This site poses a problem of excess positive charge. The surface to be recognized is a helix studded with arginines, flanked by a strand that offers its backbone as well as its side chains. Arginine can be met in several ways: by an acid, by a neutral hydrogen-bonding group, or by a greasy or aromatic side chain lying against its long carbon chain. The question at each binder position is which of these fits.

The target is a heavy-metal-associated domain-containing protein from a Bacteroidota bacterium; domains of this family typically bind metal ions through a pair of cysteines. The binder is a nanobody, numbered sequentially along the chain shown. Nothing here was measured: the structures and the effects on binding all come from computation.

Target sequence: MRAYIIAALFGGTGLWAQLDTIRVKSANIVCQTCRRTIIRGLSTQKGIRHVEVNVAQKTIQVVYRPDKTNPDRIRQAIARLGYDADEVPRDPAAFERLPACCKRPEAHEVGP

Starting nanobody: QVQLQESGGGLVQAGGSLRLSCAASGQTSSIDDMGWFRQAPGKEREFVALIDLVDGITYYADSVQGRFTISRDNAETTVYLQMNSLKPEDTAVYYCAAADEDYGGNFRDADYWGQGTQVTVSS

Modelled complex:
């Protein structure tokens, strides 16, 4: 989804801001605490406007300003919080610092 | 309703320290998050630090990581921002923000905001 913020500046060139959306899969999202951690942690990133987390589908939807950030930075930010982000593996140290409910073994979908 | 009152701002030399306080009053039992934003002249308001009052986890902007510490006083619903190793680029109006569990998907949309306190760091 693309949305435009149009700033009309009197006497100068207008500055155009647009919003883009990325949807990230994260297999180790298992509880509402995971949702809270991801939403709060992404608040530290420039250009992020809105974050939704679907715990059942294990997805993170991020609305962002592409002039301030990009999908690769967003995935890295999620990984630094301790959550897998598409092909970017989570930071193990950050994962270990998560609350116990976020580290349960059933969070891993991969079997033999 | 929740009211937020910041204090502790002022003028300090580069390399110095300041401690900001934000006292919350009113119906504070529903507040799940408290934190700090800052805005320098001509710049967008930017996130500084957040403490999740439910689980105690803290979050920091990259620009302040390792220099600033957010903490809380459970007895009075007060949060603090200890600012060490201050730089001229830390000069801004610092705003306290608070949200209950119903806020949207970004803390910058917090329900309650203080009036701001000026921090000026001279070289």
């Amino acid at each position: 989804m693309r949305a435009y913020i149009i700033a009309a500046l009197f006497g100068g060139t207008g500055l155009w801001a647009q919003l883009d959306t990325i949807r990230v899969k994260s297999a180790n999202i298992v509880c509402q605490t995971c949702r809270r951690t991801i939403i709060r942690g992404l608040s530290t990133q420039k250009g992020i406007r809105h974050v939704e987390v679907n715990v059942a589908q294990k997805t993170i939807q991020v609305v962002y300003r592409p002039d301030k950030t990009n999908p690769d930075r967003i995935r890295q930010a999620i990984a630094r919080l301790g959550y897998d982000a598409d092909e970017v593996p989570r930071d193990p140290a950050a994962f270990e610092r998560l609350p116990a409910c976020c580290k349960r073994p059933e969070a891993h979908e991969v079997g033999p | 309703q929740v009211q937020l009152q910041e204090s502790g701002g002022g003028l300090v030399q580069a390399g110095g320290s300041l401690r900001l306080s934000c006292a919350a009053s009113g119906q504070t039992s529903s507040i799940d998050d408290m934190g700090w934003f800052r805005q320098a002249p001509g710049k967008e308001r930017e996130f500084v630090a957040l403490i999740d009052l439910v689980d105690g986890i803290t979050y920091y902007a990259d620009s302040v990581q390792g220099r600033f510490t957010i903490s809380r006083d459970n007895a009075e619903t007060t949060v603090y921002l200890q600012m060490n190793s201050l730089k001229p680029e830390d000069t801004a109006v610092y705003y306290c923000a608070a949200a209950d569990e119903d806020y949207g998907g970004n803390f910058r949309d917090a329900d309650y905001w203080g009036q701001g306190t000026q921090v000026t760091v001279s070289s």

In the starting model, CDR1 and CDR2 of the nanobody cover the target's helical arginines. Binder Asp33 pairs with target Arg40, and binder Asp52 with target Arg36 and Arg40. Binder Leu50, Val54 and Tyr59 add packing around them. In CDR3, binder Gly105 and Asn106 hydrogen-bond along the target's Ile48 to Val51 stretch, while framework Glu44 pairs with target Arg65. This nanobody is the first current lead.

## Mutant 1: D55L

Asp55 lies in CDR2 and makes no steady contact with the target, although arginines are nearby. The mutation exchanges its negative charge for a greasy side chain.

Binding is predicted to improve over the current lead. Leu55 now packs on target Arg36, probably against the carbon chain of that arginine, where an idle acid gave nothing. D55L is carried forward.

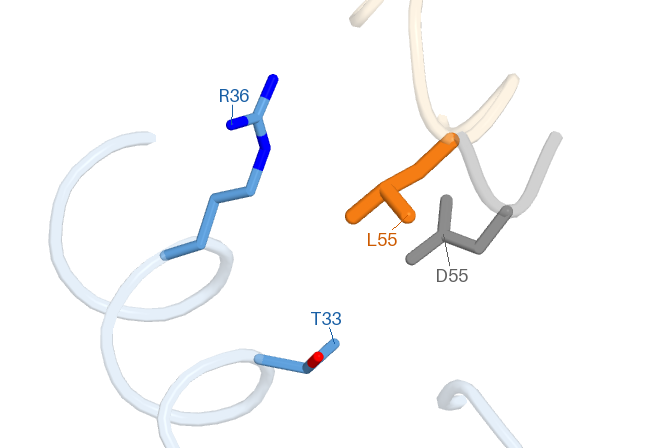
Close-up of D55L, with the old side chain gray, the new one orange and target residues Thr33 and Arg36 blue. Throughout, dashed lines are the polar contacts of just the one model drawn; the text follows the consensus of the predictions, so the two can differ.

## Mutant 2: N106Q

Asn106, in CDR3, uses its side chain to hydrogen-bond to the backbone of target Arg49. The mutation keeps the amide but lengthens the side chain by one carbon.

The N106Q substitution is predicted to enhance affinity for the target, by a large margin. The pose shifts, and Gln106 hydrogen-bonds to the backbone of Val51 while packing on Ser43 and His50. The extra length plausibly lets one side chain do both jobs. N106Q joins D55L in the current lead.

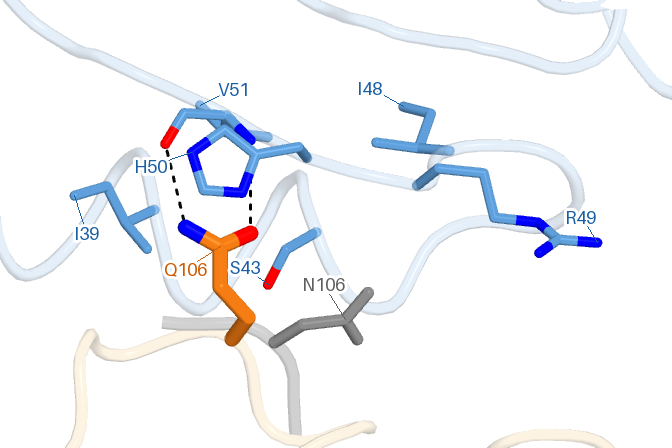
Close-up of N106Q beside target residues Ser43, Arg49, His50 and Val51.

## Mutant 3: G105D

Gly105 sits next to Gln106 in CDR3 and only grazes target Ile39, Arg40 and Ser43. The mutation places an acid close to an arginine, which on charge alone looks reasonable.

Incorporating G105D is expected to reduce affinity, and severely. Asp105 makes only slight contact with Ile39 and forms no salt bridge. Elsewhere, binder Asp33 no longer packs on Arg40, nor binder Arg108 on Arg49. Glycine may be needed here because any side chain is too bulky. The current lead stands.

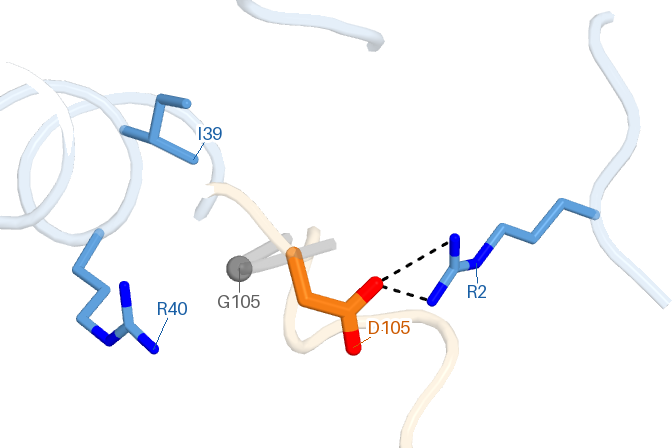
Close-up of G105D beside target residues Arg2, Ile39 and Arg40.

## Mutant 4: R108S

Arg108, near the end of the CDR3 contact region, packs on target Arg49 despite carrying the same charge. The mutation removes that charge and most of the side chain.

The effect of R108S on binding, judged against the current lead, is a large predicted reduction. Ser108 makes no steady contact. Binder Asp52 loses its salt bridge with Arg40, and Gln106 its hydrogen bond to the Val51 backbone. Serine is probably too short to replace the arginine's packing, whatever is gained by easing the repulsion. The mutation is dropped.

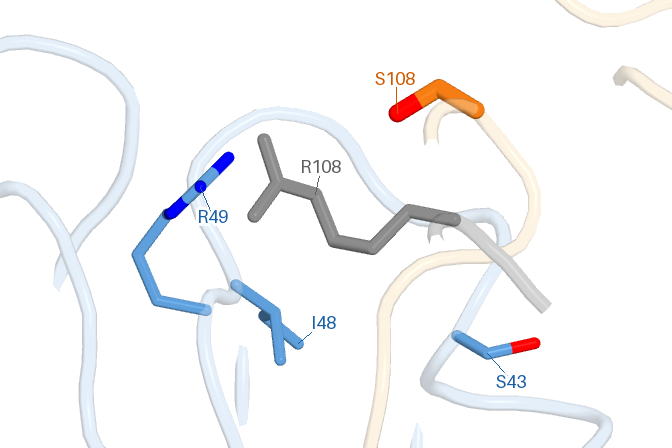
Close-up of R108S beside target residues Ser43, Ile48 and Arg49.

## Mutant 5: F107P

Phe107, between Gln106 and Arg108 in CDR3, touches target Ser43 and Thr44 only lightly. The mutation replaces a large aromatic ring with a small, rigid proline.

Binding is predicted to deteriorate sharply versus the current lead. The model no longer settles on a reliable placement, so no new contacts can be read. Proline restricts the backbone, which may disturb the loop, but the light contacts of Phe107 do not themselves account for so large a loss. The lead is unchanged.

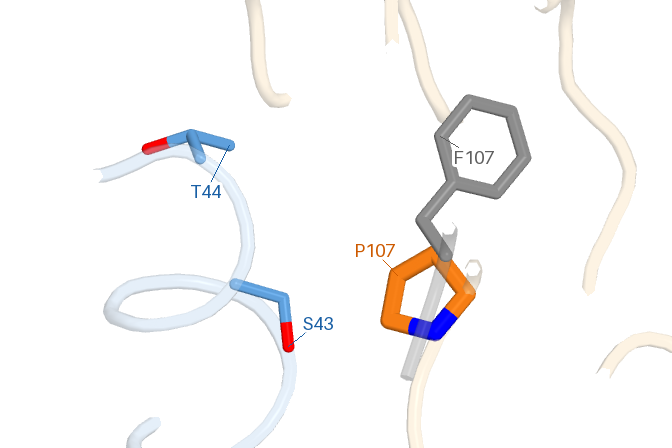
Close-up of F107P beside target residues Ser43 and Thr44.

## Mutant 6: R108W

This mutation returns to Arg108, which packs on target Arg49 with like charges close together. Tryptophan removes the charge but, unlike serine, keeps a large surface.

The R108W substitution is predicted to reduce affinity for the target, again by a wide margin. Trp108 packs on Ser43 instead of Arg49, and binder Asp52 gains packing on Arg40. Bulk alone evidently does not stand in for arginine in the model; its polar, charged end may matter too. R108W is not kept.

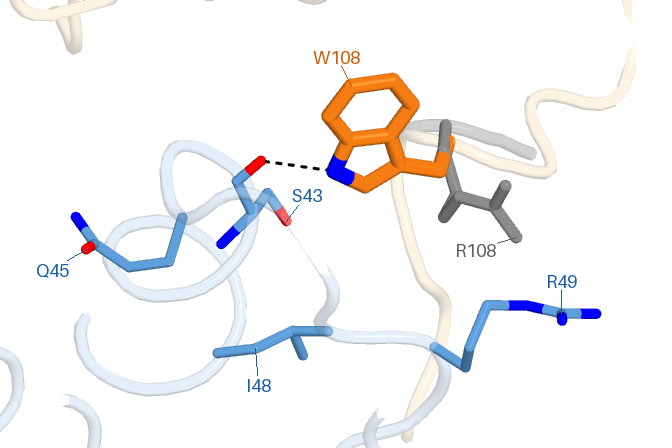
Close-up of R108W beside target residues Ser43, Gln45, Ile48 and Arg49.

## Mutant 7: F107Y

Phe107 still lies lightly against target Ser43 and Thr44. Here the mutation is conservative: the aromatic ring stays and gains a hydroxyl, near two target residues that carry hydroxyls of their own.

Incorporating F107Y is expected to reduce affinity greatly. As with proline, no dependable pose emerges. The added polar group may be poorly tolerated around this ring, but the contacts do not show why. Phe107 remains in the lead.

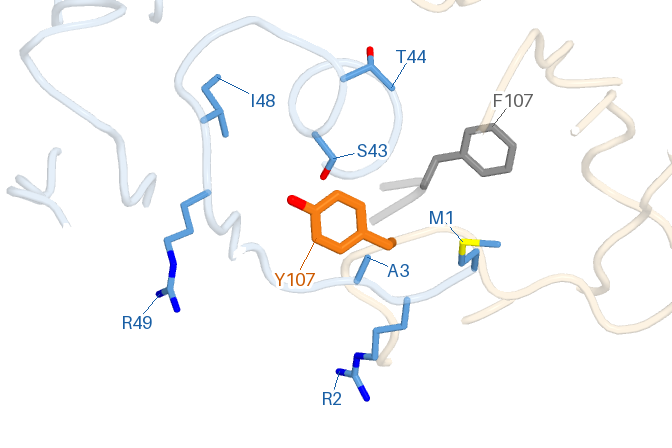
Close-up of F107Y beside target residues including Ser43, Thr44, Ile48 and Arg49.

## Mutant 8: D32L

Asp32, in CDR1, forms a salt bridge with target Arg36. The mutation trades the acid for leucine, the same exchange tried at position 55.

The effect of D32L on binding, judged against the current lead, is a large predicted reduction. Leu32 only skims Arg36 and Arg40, and binder Val54 and Leu55 both lose their packing on Arg36. Leucine cannot offer the arginine a polar partner, which is the likely difficulty. Asp32 stays.

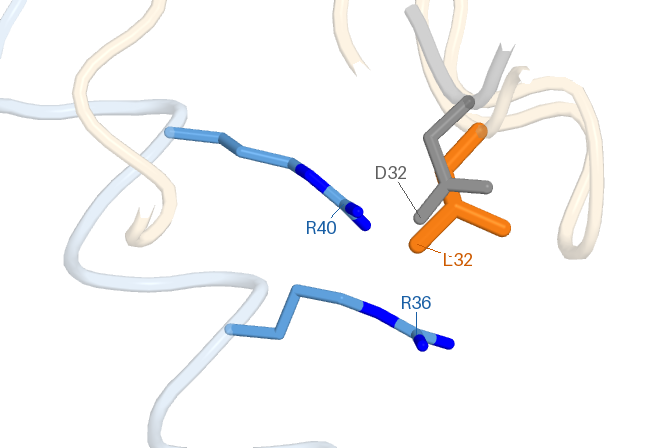
Close-up of D32L beside target residues Arg36 and Arg40.

## Mutant 9: Q106W

Gln106 packs on target Ser43 and His50 and hydrogen-bonds to the backbone of Val51. Tryptophan offers far more surface for packing but loses the amide.

Binding is predicted to deteriorate strongly versus the current lead, and the modelled placement is unreliable. The likely cost is the amide's hydrogen bond to the target backbone, perhaps with added strain from the larger ring. Gln106 is retained.

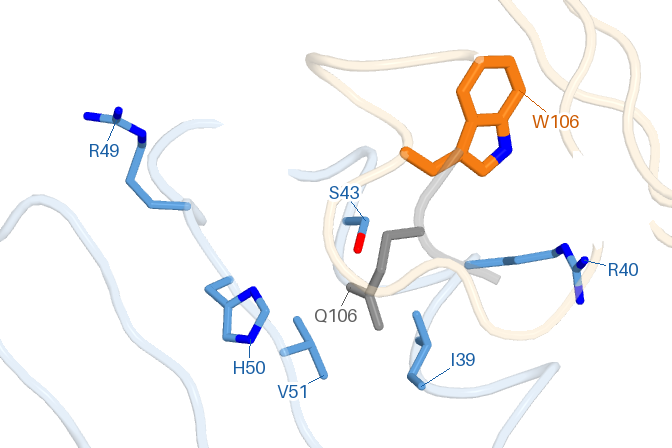
Close-up of Q106W beside target residues including Ser43, Arg49, His50 and Val51.

## Mutant 10: G105A

Gly105 makes only glancing contact with target Ile39, Arg40 and Ser43. Alanine is the smallest side chain that can be added, with no charge to complicate matters.

The G105A substitution is predicted to reduce affinity for the target, and by a large amount. Ala105 keeps only a faint contact with Ile39. That even a methyl group is costly supports the idea that the site needs glycine's small size or flexibility. The lead does not change.

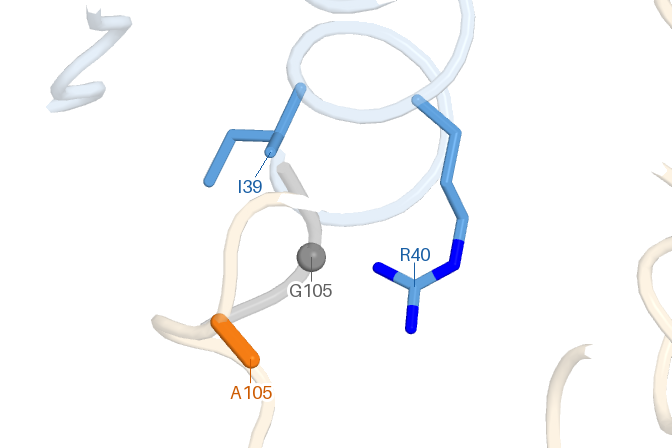
Close-up of G105A beside target residues Ile39 and Arg40.

## Mutant 11: Q106F

The mutation again exchanges Gln106, with its packing on target Ser43 and His50 and its hydrogen bond to the Val51 backbone, for an aromatic residue, this time smaller than tryptophan.

Incorporating Q106F is expected to reduce affinity heavily. Once more the model gives no trustworthy pose. Phenylalanine, like tryptophan, lacks the amide, so the missing hydrogen bond is a reasonable suspect. Q106F is set aside.

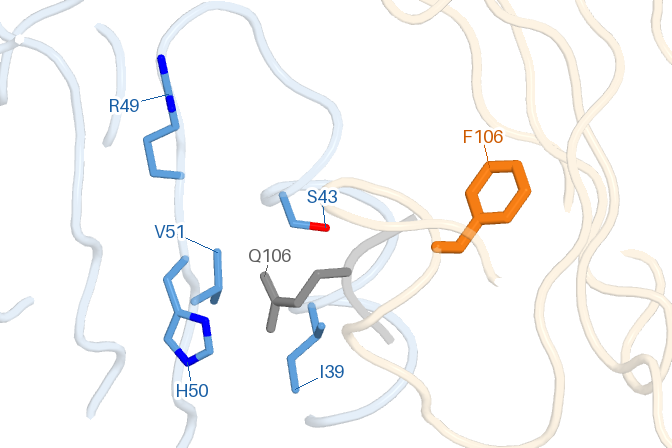
Close-up of Q106F, laid onto the earlier design's pose, beside target residues including Ser43, His50 and Val51.

## Mutant 12: Y103E

Tyr103, in CDR3, just grazes target Arg40. The mutation puts an acid among the helical arginines.

The effect of Y103E on binding, judged against the current lead, is a large predicted reduction. Yet Glu103 forms a salt bridge with Arg36, its backbone hydrogen-bonds to Arg40, and binder Phe107 gains packing on Thr44. These contacts do not explain the result; they show that a new salt bridge is no guarantee of a better prediction. Tyr103 stays.

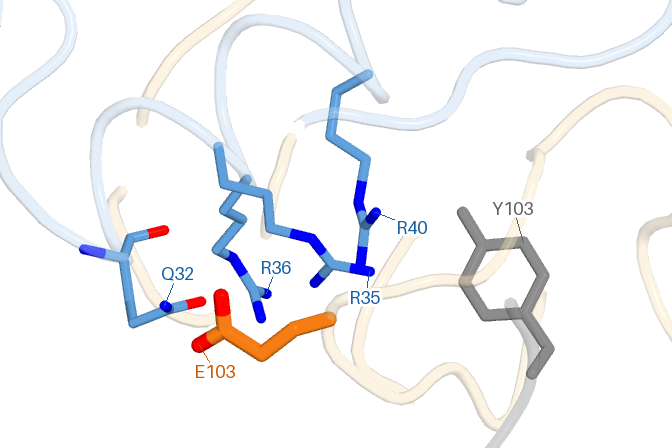
Close-up of Y103E, with the old binder laid onto the new pose, beside target residues Gln32, Arg35, Arg36 and Arg40.

## Mutant 13: Y59F

Tyr59, at the end of CDR2, packs on target Arg40 and Gly41. The mutation keeps the ring and removes only the hydroxyl.

Binding is predicted to deteriorate markedly versus the current lead, with no reliable pose. The ring alone seems insufficient, so the hydroxyl may matter, though the lead's listed contacts show only packing. The mutation is not adopted.

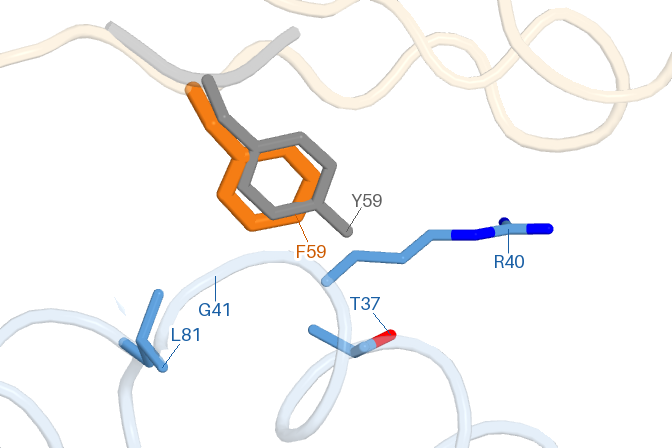
Close-up of Y59F beside target residues Thr37, Arg40, Gly41 and Leu81.

## Mutant 14: D32Q

Asp32 holds target Arg36 through a salt bridge. Glutamine gives up the charge but stays polar and reaches further.

The D32Q substitution is predicted to enhance affinity for the target. Gln32 hydrogen-bonds to both Arg36 and Arg40. Set beside the failure of leucine, this suggests that polarity matters here more than negative charge. D32Q joins D55L and N106Q in the current lead.

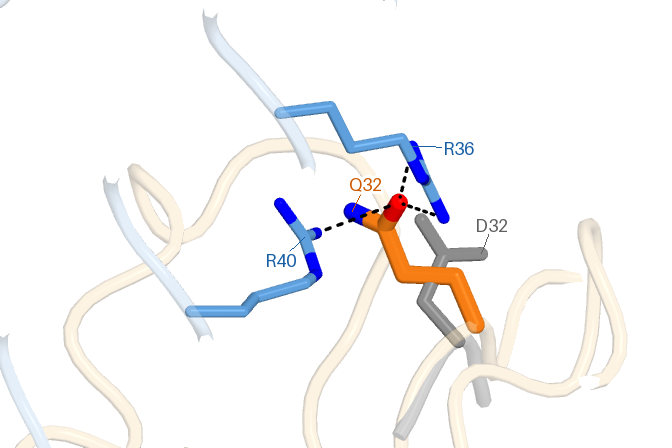
Close-up of D32Q beside target residues Arg36 and Arg40.

## Mutant 15: D52W

Asp52, in CDR2, forms salt bridges with target Arg36 and Arg40. Tryptophan could stack on arginine but cannot neutralize it.

Incorporating D52W is expected to reduce affinity greatly, and the pose is no longer dependable. Losing an acid that serves two arginines is the probable reason. Asp52 is kept.

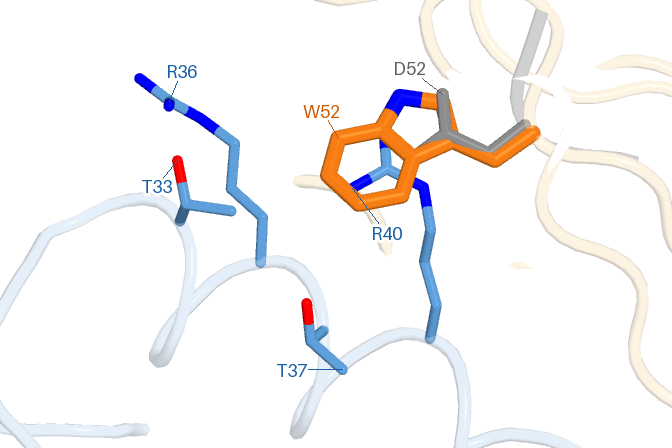
Close-up of D52W beside target residues Thr33, Arg36, Thr37 and Arg40.

## Mutant 16: G105D

This mutation has been tried before, but the current lead now carries Gln32. Gly105 still only brushes target Ile39, Arg40 and Ser43.

The effect of G105D on binding, judged against the current lead, is again a large predicted reduction. Asp105 has slight contact with Ser43 and, as before, no salt bridge. The change in CDR1 does not make a side chain acceptable at this position. Gly105 remains.

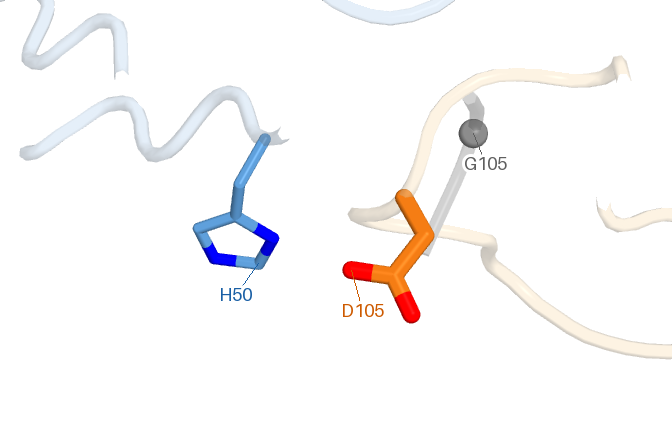
Close-up of G105D, with the old binder laid onto the new pose, beside target residue His50.

## Mutant 17: Q106V

Gln106 again gives up its packing on target Ser43 and His50 and its hydrogen bond to the Val51 backbone, now for a small, branched, greasy side chain.

Binding is predicted to deteriorate versus the current lead. The pose shifts: Val106 packs on Ile48 and Arg49, and binder Glu44 and Asp102 gain salt bridges with Lys68 and Arg35. However, Arg108 loses its hydrogen bond to the Ile48 backbone. Valine cannot supply the amide's hydrogen bond, and the new contacts apparently do not compensate. The lead stands.

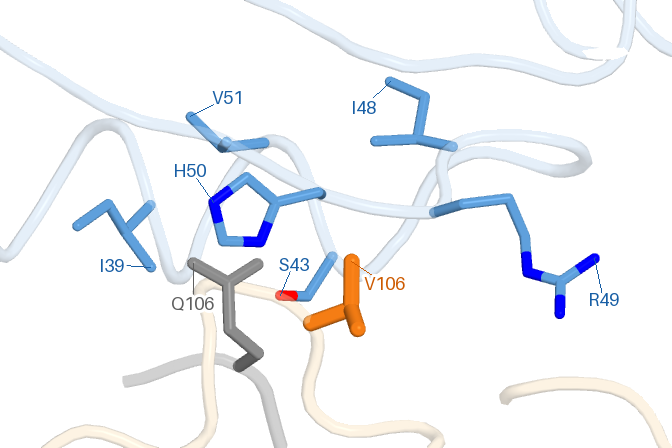
Close-up of Q106V beside target residues including Ser43, Ile48, Arg49, His50 and Val51.

## What this target wants from a binder

The best design overall is the one carrying D55L, N106Q and D32Q, predicted to bind far better than the starting nanobody.

Final nanobody: QVQLQESGGGLVQAGGSLRLSCAASGQTSSIQDMGWFRQAPGKEREFVALIDLVLGITYYADSVQGRFTISRDNAETTVYLQMNSLKPEDTAVYYCAAADEDYGGQFRDADYWGQGTQVTVSS

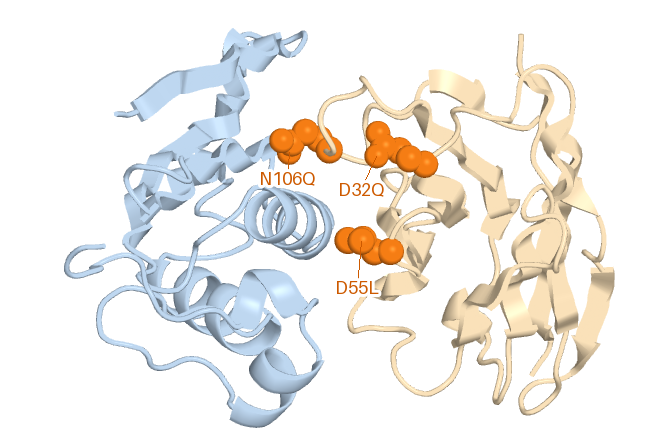
The whole final complex, target pale blue and binder pale orange, with the side chains that differ from the start, at positions 32, 55 and 106, as orange spheres.

The predictions favor meeting the helical arginines, Arg36 and Arg40, with a mixture of chemistries. Binder position 52 favors an acid over tryptophan. Position 32 favors a polar side chain, with glutamine ahead of aspartate and leucine far behind. Position 55, at the edge, favors leucine over an acid that touches nothing. Tyr59 should keep both its ring and its hydroxyl. Asp33, Leu50 and Val54 also contact these arginines, but were never varied, so their importance is untested.

Along the target's Ser43 and Ile48 to Val51, CDR3 is exacting. Position 106 favors glutamine, long enough to pack and to hydrogen-bond to the backbone; asparagine is weaker in the model, and tryptophan, phenylalanine and valine all lose ground. Position 105 favors glycine, since both alanine and aspartate fail. Position 108 favors arginine despite the nearby Arg49; in the final model it hydrogen-bonds to the backbone of Ser43 and Ile48. Position 107 favors phenylalanine over tyrosine or proline, for reasons the contacts leave open.

What to avoid, then, is adding acids simply because the surface is positive, as positions 103 and 105 show, or trading a hydrogen bond to the backbone for greasy bulk.